Nanobody substitutions against a DUF971 domain-containing protein

An arginine projects from a loop of the target, offering a charged tip and a long stem to pack against. The target is a DUF971 domain-containing protein from Chitinibacteraceae, possibly one domain of it, and the binder is a nanobody. All structures and binding effects here are computed, and none is measured.

Target sequence: MNPVQLELTPKVLRVSWADLRAEFSFPQLRAECRCTECQAAWLQGEKPDIQPGLVVRDITLIGYYAIQLHFSDGHERGIFPWDYLYKLAINH

Starting nanobody: QVQLVETGGGLVQAGGSLRLSCAASGNIDSIDLMGWFRQAPGKQRELVAAIYDFGFPEYADSVKGRFTISRDNTKGSVYLQMNSLKPEDTAVYYCAAVEDLYTDRPEYYWGRGTQVTVSS

Co-folded model of the target and the binder:
């Protein structure tokens, strides 16, 4: 389920599909990161310390399937499939 | 339930190679991520490599360039080609799989492990 538009602003990530438009705050995206580092921390009982003023500095496209988000706290392994972002949008 | 069976461990000289295999069985349709962790005596289990169902790999910095992970989604199998092995790579290697990763209830499965011993 690929979006038709992706826009990174200073405060939010905007994603538009044919049937849905969504905005994600950067703290929300950081809390929902499911990368291997976040999984390893989670399995050890550790929780992320989400900084005030956290931003996404850059986005890398991963084929046609996902984006990789580069957070300002140095966390750069966050892979977010398009279907995951869609699910996050409809469950809020 | 998902069961994971590792093969391919053993004893090898430094500079050598091994190929680990892991076969998943059971209800594997929802497996989003498969990979390898390792644990040396007295150390915490650490990520070695993982691969997403869409084929994107991740590697620990310590193995990047020496190890290659691959996945056969039709068989539910994951493979780890380990080249240029060092004594520091000596550990029990565990296959891991994550079901429903992108939900509020991901499920983790572990193999029983296979020993890799690299002699100097």
């Amino acid at each position: 389920m690929n979006p038709v538009q992706l826009e990174l602003t200073p405060k939010v990530l905007r994603v538009s599909w044919a049937d849905l438009r969504a905005e994600f705050s950067f703290p929300q995206l950081r809390a929902e990161c499911r990368c291997t580092e976040c999984q390893a921390a989670w399995l050890q009982g550790e929780k992320p310390d989400i900084q005030p003023g956290l931003v996404v500095r850059d986005i890398t496209l991963i084929g046609y399937y996902a984006i990789q988000l580069h957070f300002s706290d140095g966390h750069e392994r966050g892979i977010f499939p398009w279907d995951y972002l869609y699910k996050l949008a409809i469950n809020h | 339930q998902v069961q994971l069976v590792e093969t391919g461990g053993g004893l090898v000289q430094a500079g050598g190679s091994l190929r680990l295999s892991c076969a998943a069985s059971g209800n594997i349709d929802s497996i989003d991520l498969m990979g390898w962790f390792r644990q040396a005596p007295g150390k915490q289990r650490e990520l070695v490599a993982a691969i997403y169902d869409f084929g994107f790999p991740e590697y620990a910095d310590s193995v990047k360039g020496r190890f290659t992970i691959s996945r056969d989604n039709t068989k539910g199998s994951v493979y780890l080609q380990m080249n240029s092995l060092k004594p520091e790579d000596t550990a029990v290697y565990y296959c891991a799989a994550v079901e429903d990763l992108y939900t509020d209830r991901p499920e983790y499965y572990w193999g029983r492990g296979t020993q890799v011993t690299v002699s100097s």

Numbering is sequential along each chain and follows no antibody scheme. The arginine is target R34. The site also includes a helical stretch from T36 to Q44 and strand residues such as I62, Y65 and I79. Each trial modifies the incumbent, the best design so far, and is compared with it.

Trial 1 is L101→F in the binder's CDR3. The leucine packs against target R34 and Q39, and its backbone hydrogen-bonds to R34. Predicted binding goes down. The variant has no reliable placement on the target, so its contacts cannot be read. A rigid ring may fit poorly where the leucine sits.

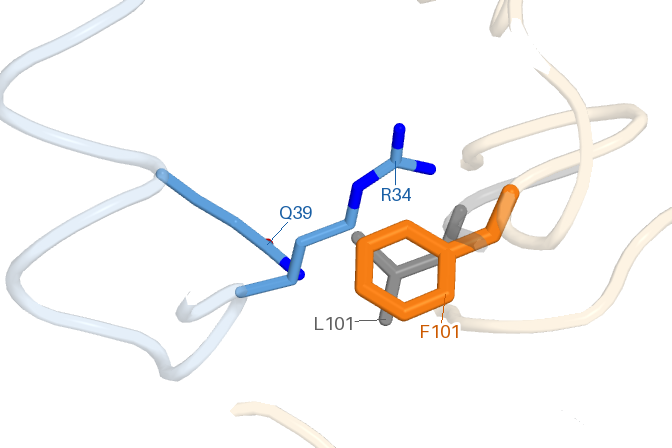
L101→F beside target R34 and Q39, with the old side chain gray, the new one orange and target residues blue. Throughout, dashed lines are the polar contacts of just the one model drawn; the text counts only contacts that most of the models share.

Trial 2 is Y108→S, also in CDR3. The tyrosine hydrogen-bonds to target Q39 and lies against Q39 and L43. Relative to the incumbent, the substitution seems to disfavor the modelled complex. No dependable pose emerges. Serine keeps a hydroxyl, but is probably too short to cover the helix.

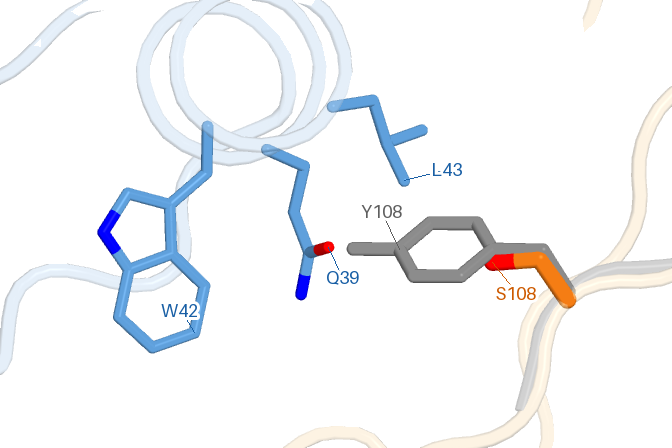
Y108→S with target Q39, W42 and L43.

Trial 3 combines Y52→D and F56→I in CDR2 with Y102→V in CDR3. Y52 rests on target I79, F56 on I62 and I79, and Y102 on R34, P81 and Y84. Predicted binding is reduced, and the docking becomes uncertain. Removing these rings together plausibly strips nonpolar cover from the site, though no single substitution can be blamed.

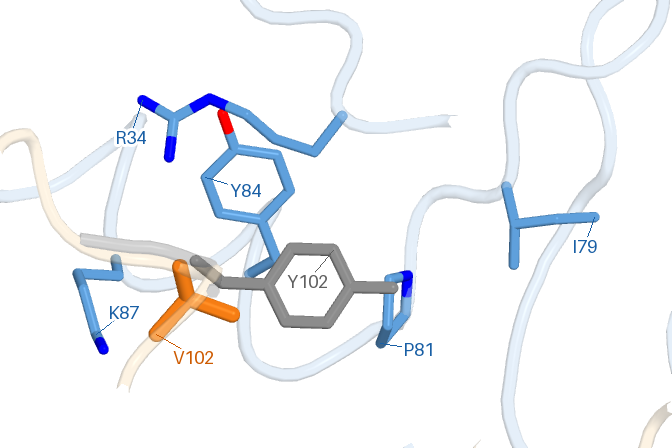
Y102→V laid onto the incumbent's pose, with target R34, I79, P81, Y84 and K87.

Trial 4 is L101→Y, again replacing the leucine that touches target R34 and Q39. Modelling suggests that the binder loses affinity, and it finds no convincing pose. Tyrosine adds a hydroxyl that could in principle pair with either polar neighbor, but it probably shares phenylalanine's shape problem.

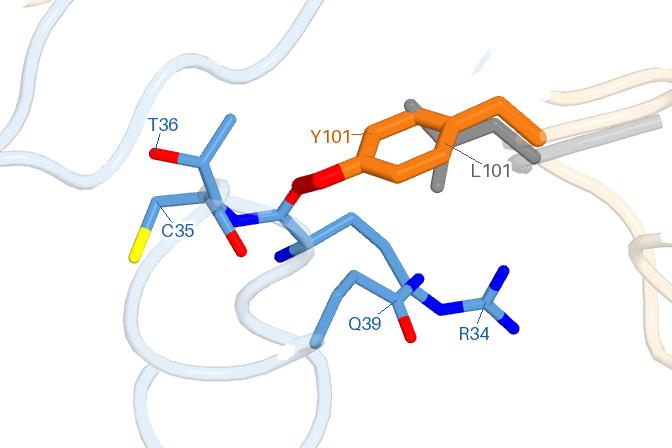
L101→Y with target R34, C35, T36 and Q39.

Trial 5 pairs Y52→S with Y102→A, at the tyrosines covering target I79 and the R34, P81 and Y84 patch, respectively. What happens to computed binding is that it falls. The binder's position is left unresolved. Such small side chains would likely leave both surfaces exposed, but their separate costs are unknown.

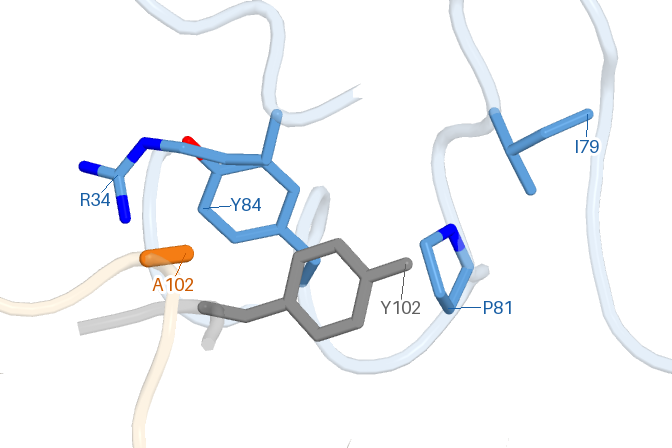
Y102→A laid onto the incumbent's pose, with target R34, I79, P81 and Y84.

Trial 6 is L101→V, shortening the side chain that lies against target R34 and Q39. The substitution is predicted to disfavor complex formation, with no trustworthy pose. Valine has less reach and branches next to the backbone. Since both aromatic replacements also fare worse, the position appears to need leucine's particular size and shape. The starting design remains the incumbent.

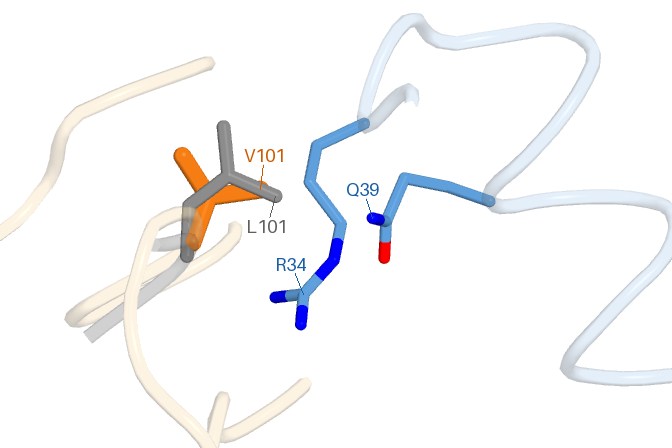
L101→V with target R34 and Q39.

Trial 7 makes Y102→W, T103→W and P106→Q in CDR3. Y102 covers target R34, P81 and Y84, the T103 backbone hydrogen-bonds to R34, and P106 only grazes R34. Binding to the target is predicted to improve. W102 keeps the tyrosine's partners, W103 keeps the backbone bond and reaches target K87, and Q106 brushes R34 and Q39. Elsewhere, binder L47 meets target A40, and binder Y52 packs on T36 and hydrogen-bonds to its backbone, while binder Y108 stops packing on Q39. Broader rings may bury more surface, although the credit cannot be divided. All three substitutions enter the incumbent.

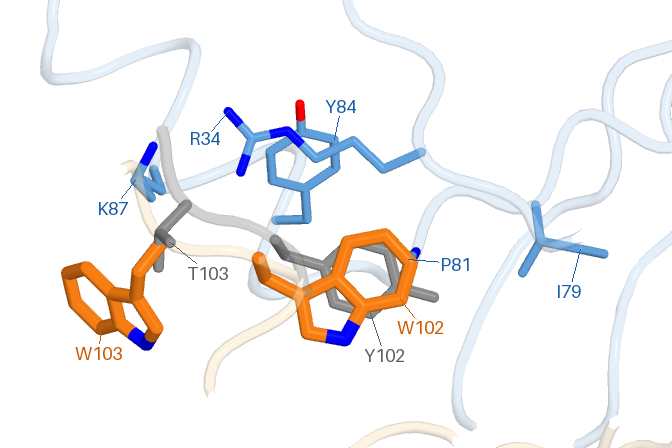
Y102→W and T103→W with target R34, I79, P81, Y84 and K87.

Trial 8 combines F54→Y and E58→I in CDR2. F54 sits against target I62, Y65, A66 and I79. E58 hydrogen-bonds to the side chain and backbone of target T36 and packs on T36 and R77. The model suggests a large loss of affinity, and gives no credible pose. Isoleucine cannot make the glutamate's hydrogen bonds, and the new hydroxyl at 54 may be unwelcome on a mostly nonpolar patch. Either could be responsible.

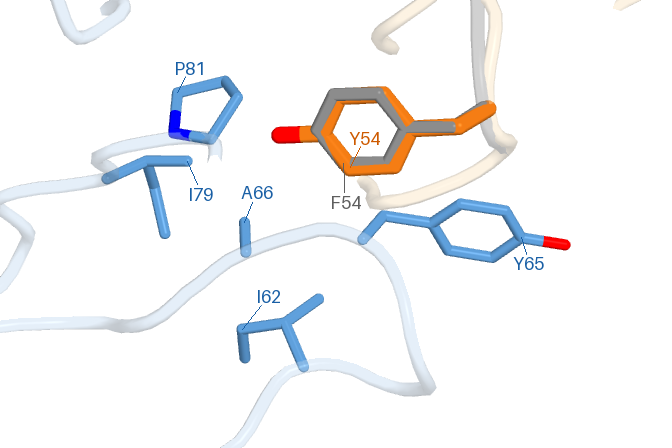
F54→Y laid onto the incumbent's pose, with target I62, Y65, A66, I79 and P81.

Trial 9 pairs F54→W with Y59→G. F54 occupies that same strand patch, and binder Y59 hydrogen-bonds to target R77 through its backbone. Predicted binding stays about where it is. W54 touches target Y65, I79 and P81, giving up I62 and A66, and G59 preserves the backbone bond. Binder E58 gains a salt bridge to target R77 and binder Q106 a hydrogen bond to Q39, while binder F56 loses I79. Gains and losses may cancel. The incumbent is kept.

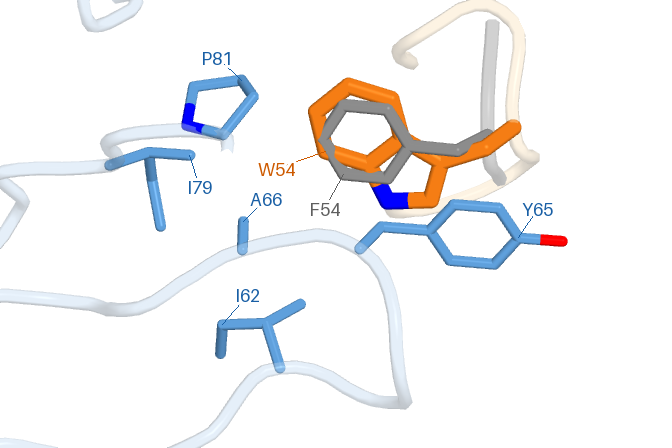
F54→W with target I62, Y65, A66, I79 and P81.

Trial 10 is F54→L with Y108→E. The phenylalanine covers the strand patch, while Y108 now lies on target W42 and L43 and still hydrogen-bonds to Q39. The pair seems to disfavor the computed complex strongly, and no reliable arrangement is found. A charge against W42 and L43 is a plausible cost, as is the missing ring at 54, but this trial cannot separate them.

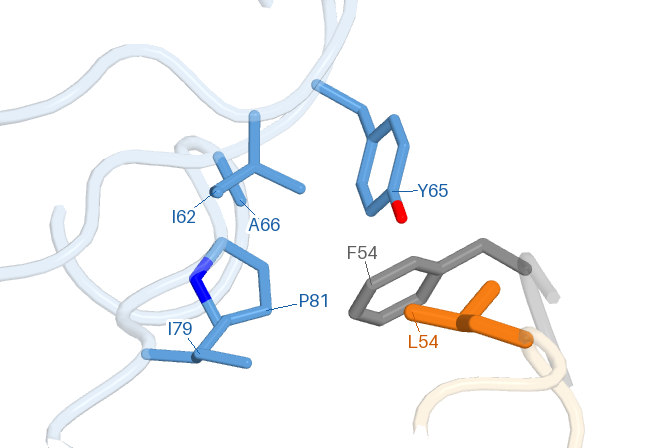
F54→L with target I62, Y65, A66, I79 and P81.

Trial 11 combines V98→I and W103→L in CDR3. V98 has no steady contact with the target. W103 packs on target K87 and hydrogen-bonds to R34 through its backbone. Modelled binding improves. I98 reaches target Q39, and L103 keeps the backbone bond but lets go of K87. The extra reach at 98 may help, and the tryptophan at 103 looks dispensable, though neither change is tested alone. Both are carried forward.

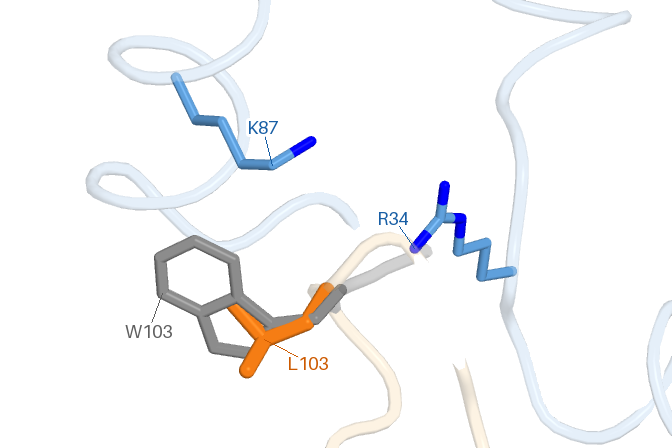
W103→L with target R34 and K87.

Trial 12 is Y52→E. The tyrosine packs on target T36 and I79 and hydrogen-bonds to the T36 backbone. Modelling suggests that the binder loses much of its affinity, and its placement is no longer dependable. Glutamate probably brings a charge against nonpolar I79 while removing the ring that covered it. The single substitution supports a role for Y52 that the combined trials could only suggest.

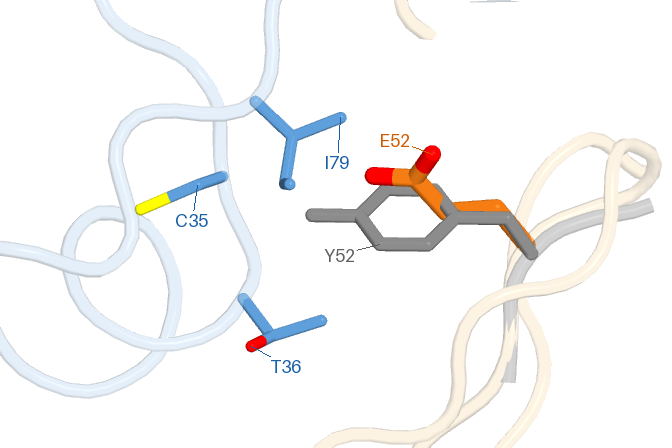
Y52→E laid onto the incumbent's pose, with target C35, T36 and I79.

Trial 13 is Y108→L, replacing the ring that rests on target W42 and L43 and hydrogen-bonds to Q39. Expected binding stays put. L108 retains only the contact with L43. Set beside the serine and glutamate variants, this suggests that nonpolar bulk matters more here than the hydrogen bond. The incumbent keeps Y108.

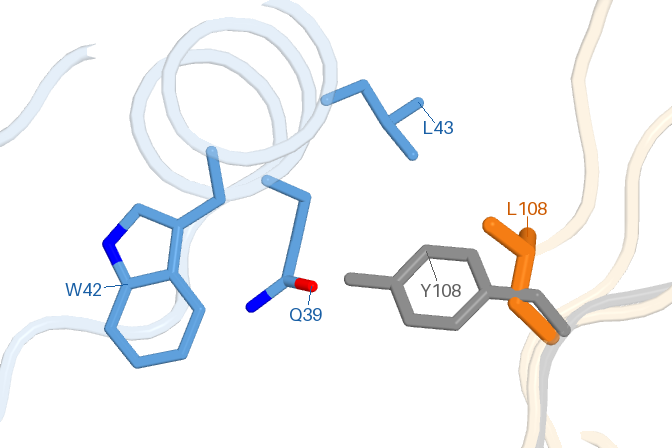
Y108→L with target Q39, W42 and L43.

Trial 14 is F56→L, at the CDR2 residue lying on target I62 and I79. The substitution seems to favor the predicted complex. L56 touches the same isoleucines, and binder F54 picks up packing on both. Binder Y52 trades packing on target T36 for another hydrogen bond to it, while binder E58 loses a hydrogen bond to T36. A smaller side chain may let the loop settle more snugly. Isoleucine appeared here only alongside other changes, so it offers no clean comparison. L56 joins the incumbent.

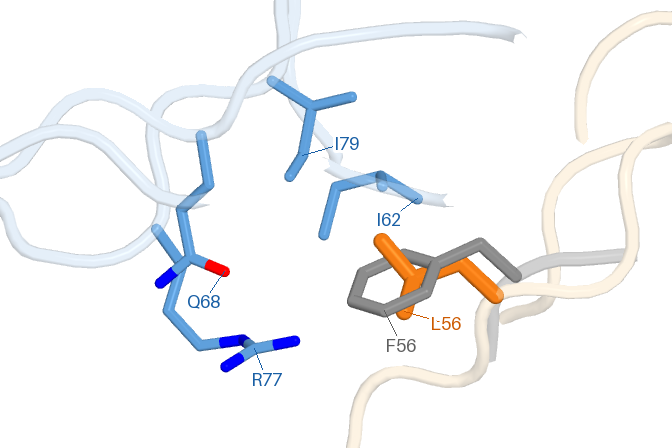
F56→L with target I62, Q68, R77 and I79.

Trial 15 is I98→W, at the residue packing on target Q39. Predicted binding is improved. W98 both packs on Q39 and hydrogen-bonds to it. Binder Y108 gives up its own bond to Q39, binder A50 loses target T36, and binder F54 loses I79. The indole, a broad surface with a hydrogen-bond donor, probably suits the glutamine well enough to outweigh these losses. W98 is carried forward.

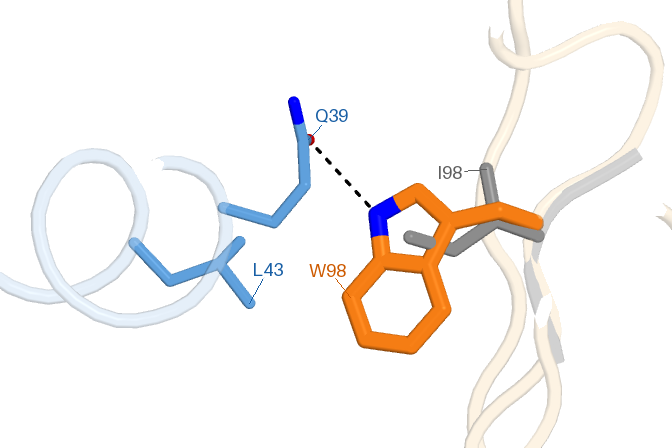
I98→W with target Q39 and L43.

Trial 16 pairs Y52→V with E58→L. Y52 hydrogen-bonds to the side chain and backbone of target T36 and packs on I79. E58 packs on target T36 and R77 and forms a salt bridge with R77. The model suggests a steep loss of affinity, with no settled pose. Neither new side chain can hydrogen-bond or pair with a charge, which may explain the drop, though the share of each is unknown.

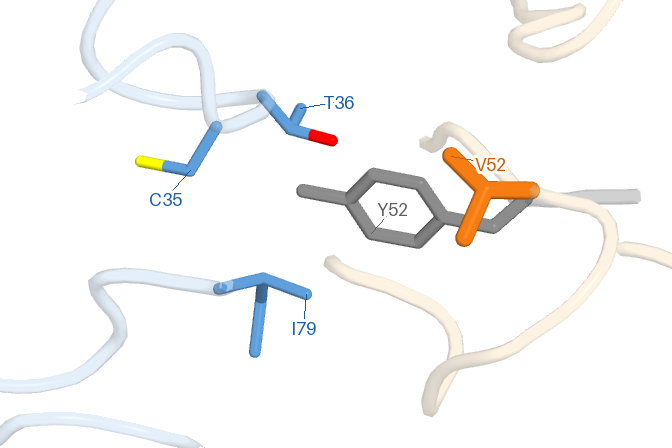
Y52→V laid onto the incumbent's pose, with target C35, T36 and I79.

The best design overall is the incumbent from trial 15, which carries F56→L, V98→W, Y102→W, T103→L and P106→Q. It is predicted to bind far better than the starting nanobody, and its interface is modelled with confidence.

Final sequence: QVQLVETGGGLVQAGGSLRLSCAASGNIDSIDLMGWFRQAPGKQRELVAAIYDFGLPEYADSVKGRFTISRDNTKGSVYLQMNSLKPEDTAVYYCAAWEDLWLDRQEYYWGRGTQVTVSS

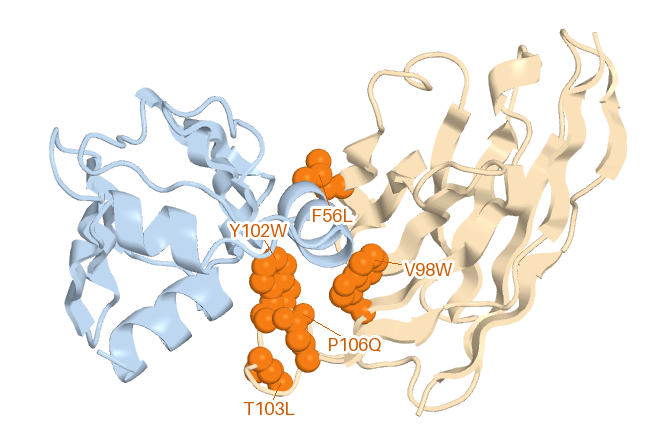
The final complex, with the target pale blue, the binder pale orange and side chains that differ from the start as orange spheres.

The predictions favor a binder that holds target R34 with the CDR3 backbone at 101 and 103. Leucine is preferred at 101 over rings or valine. A large aromatic at 102 covers target R34, P81 and Y84, while 103 accepts different side chains. Binder D104 forms salt bridges with target R34 and K87, though no trial tests it.

Along the target helix, they favor tryptophan at binder 98 for Q39 and a sizeable hydrophobic residue, tyrosine or leucine, at 108 for L43. Binder framework residues F37, L47 and W110 add untested packing there. On the target's strand patch, they favor leucine at binder 56 and phenylalanine at 54, with tryptophan apparently tolerated at the latter. At target T36 and R77, they favor keeping binder Y52 and E58 with their polar contacts. The changes to avoid are charge at 52, a very small residue at 108 and, on evidence from combined substitutions only, small residues at 52 or 102, charge at 108 and nonpolar replacements for E58.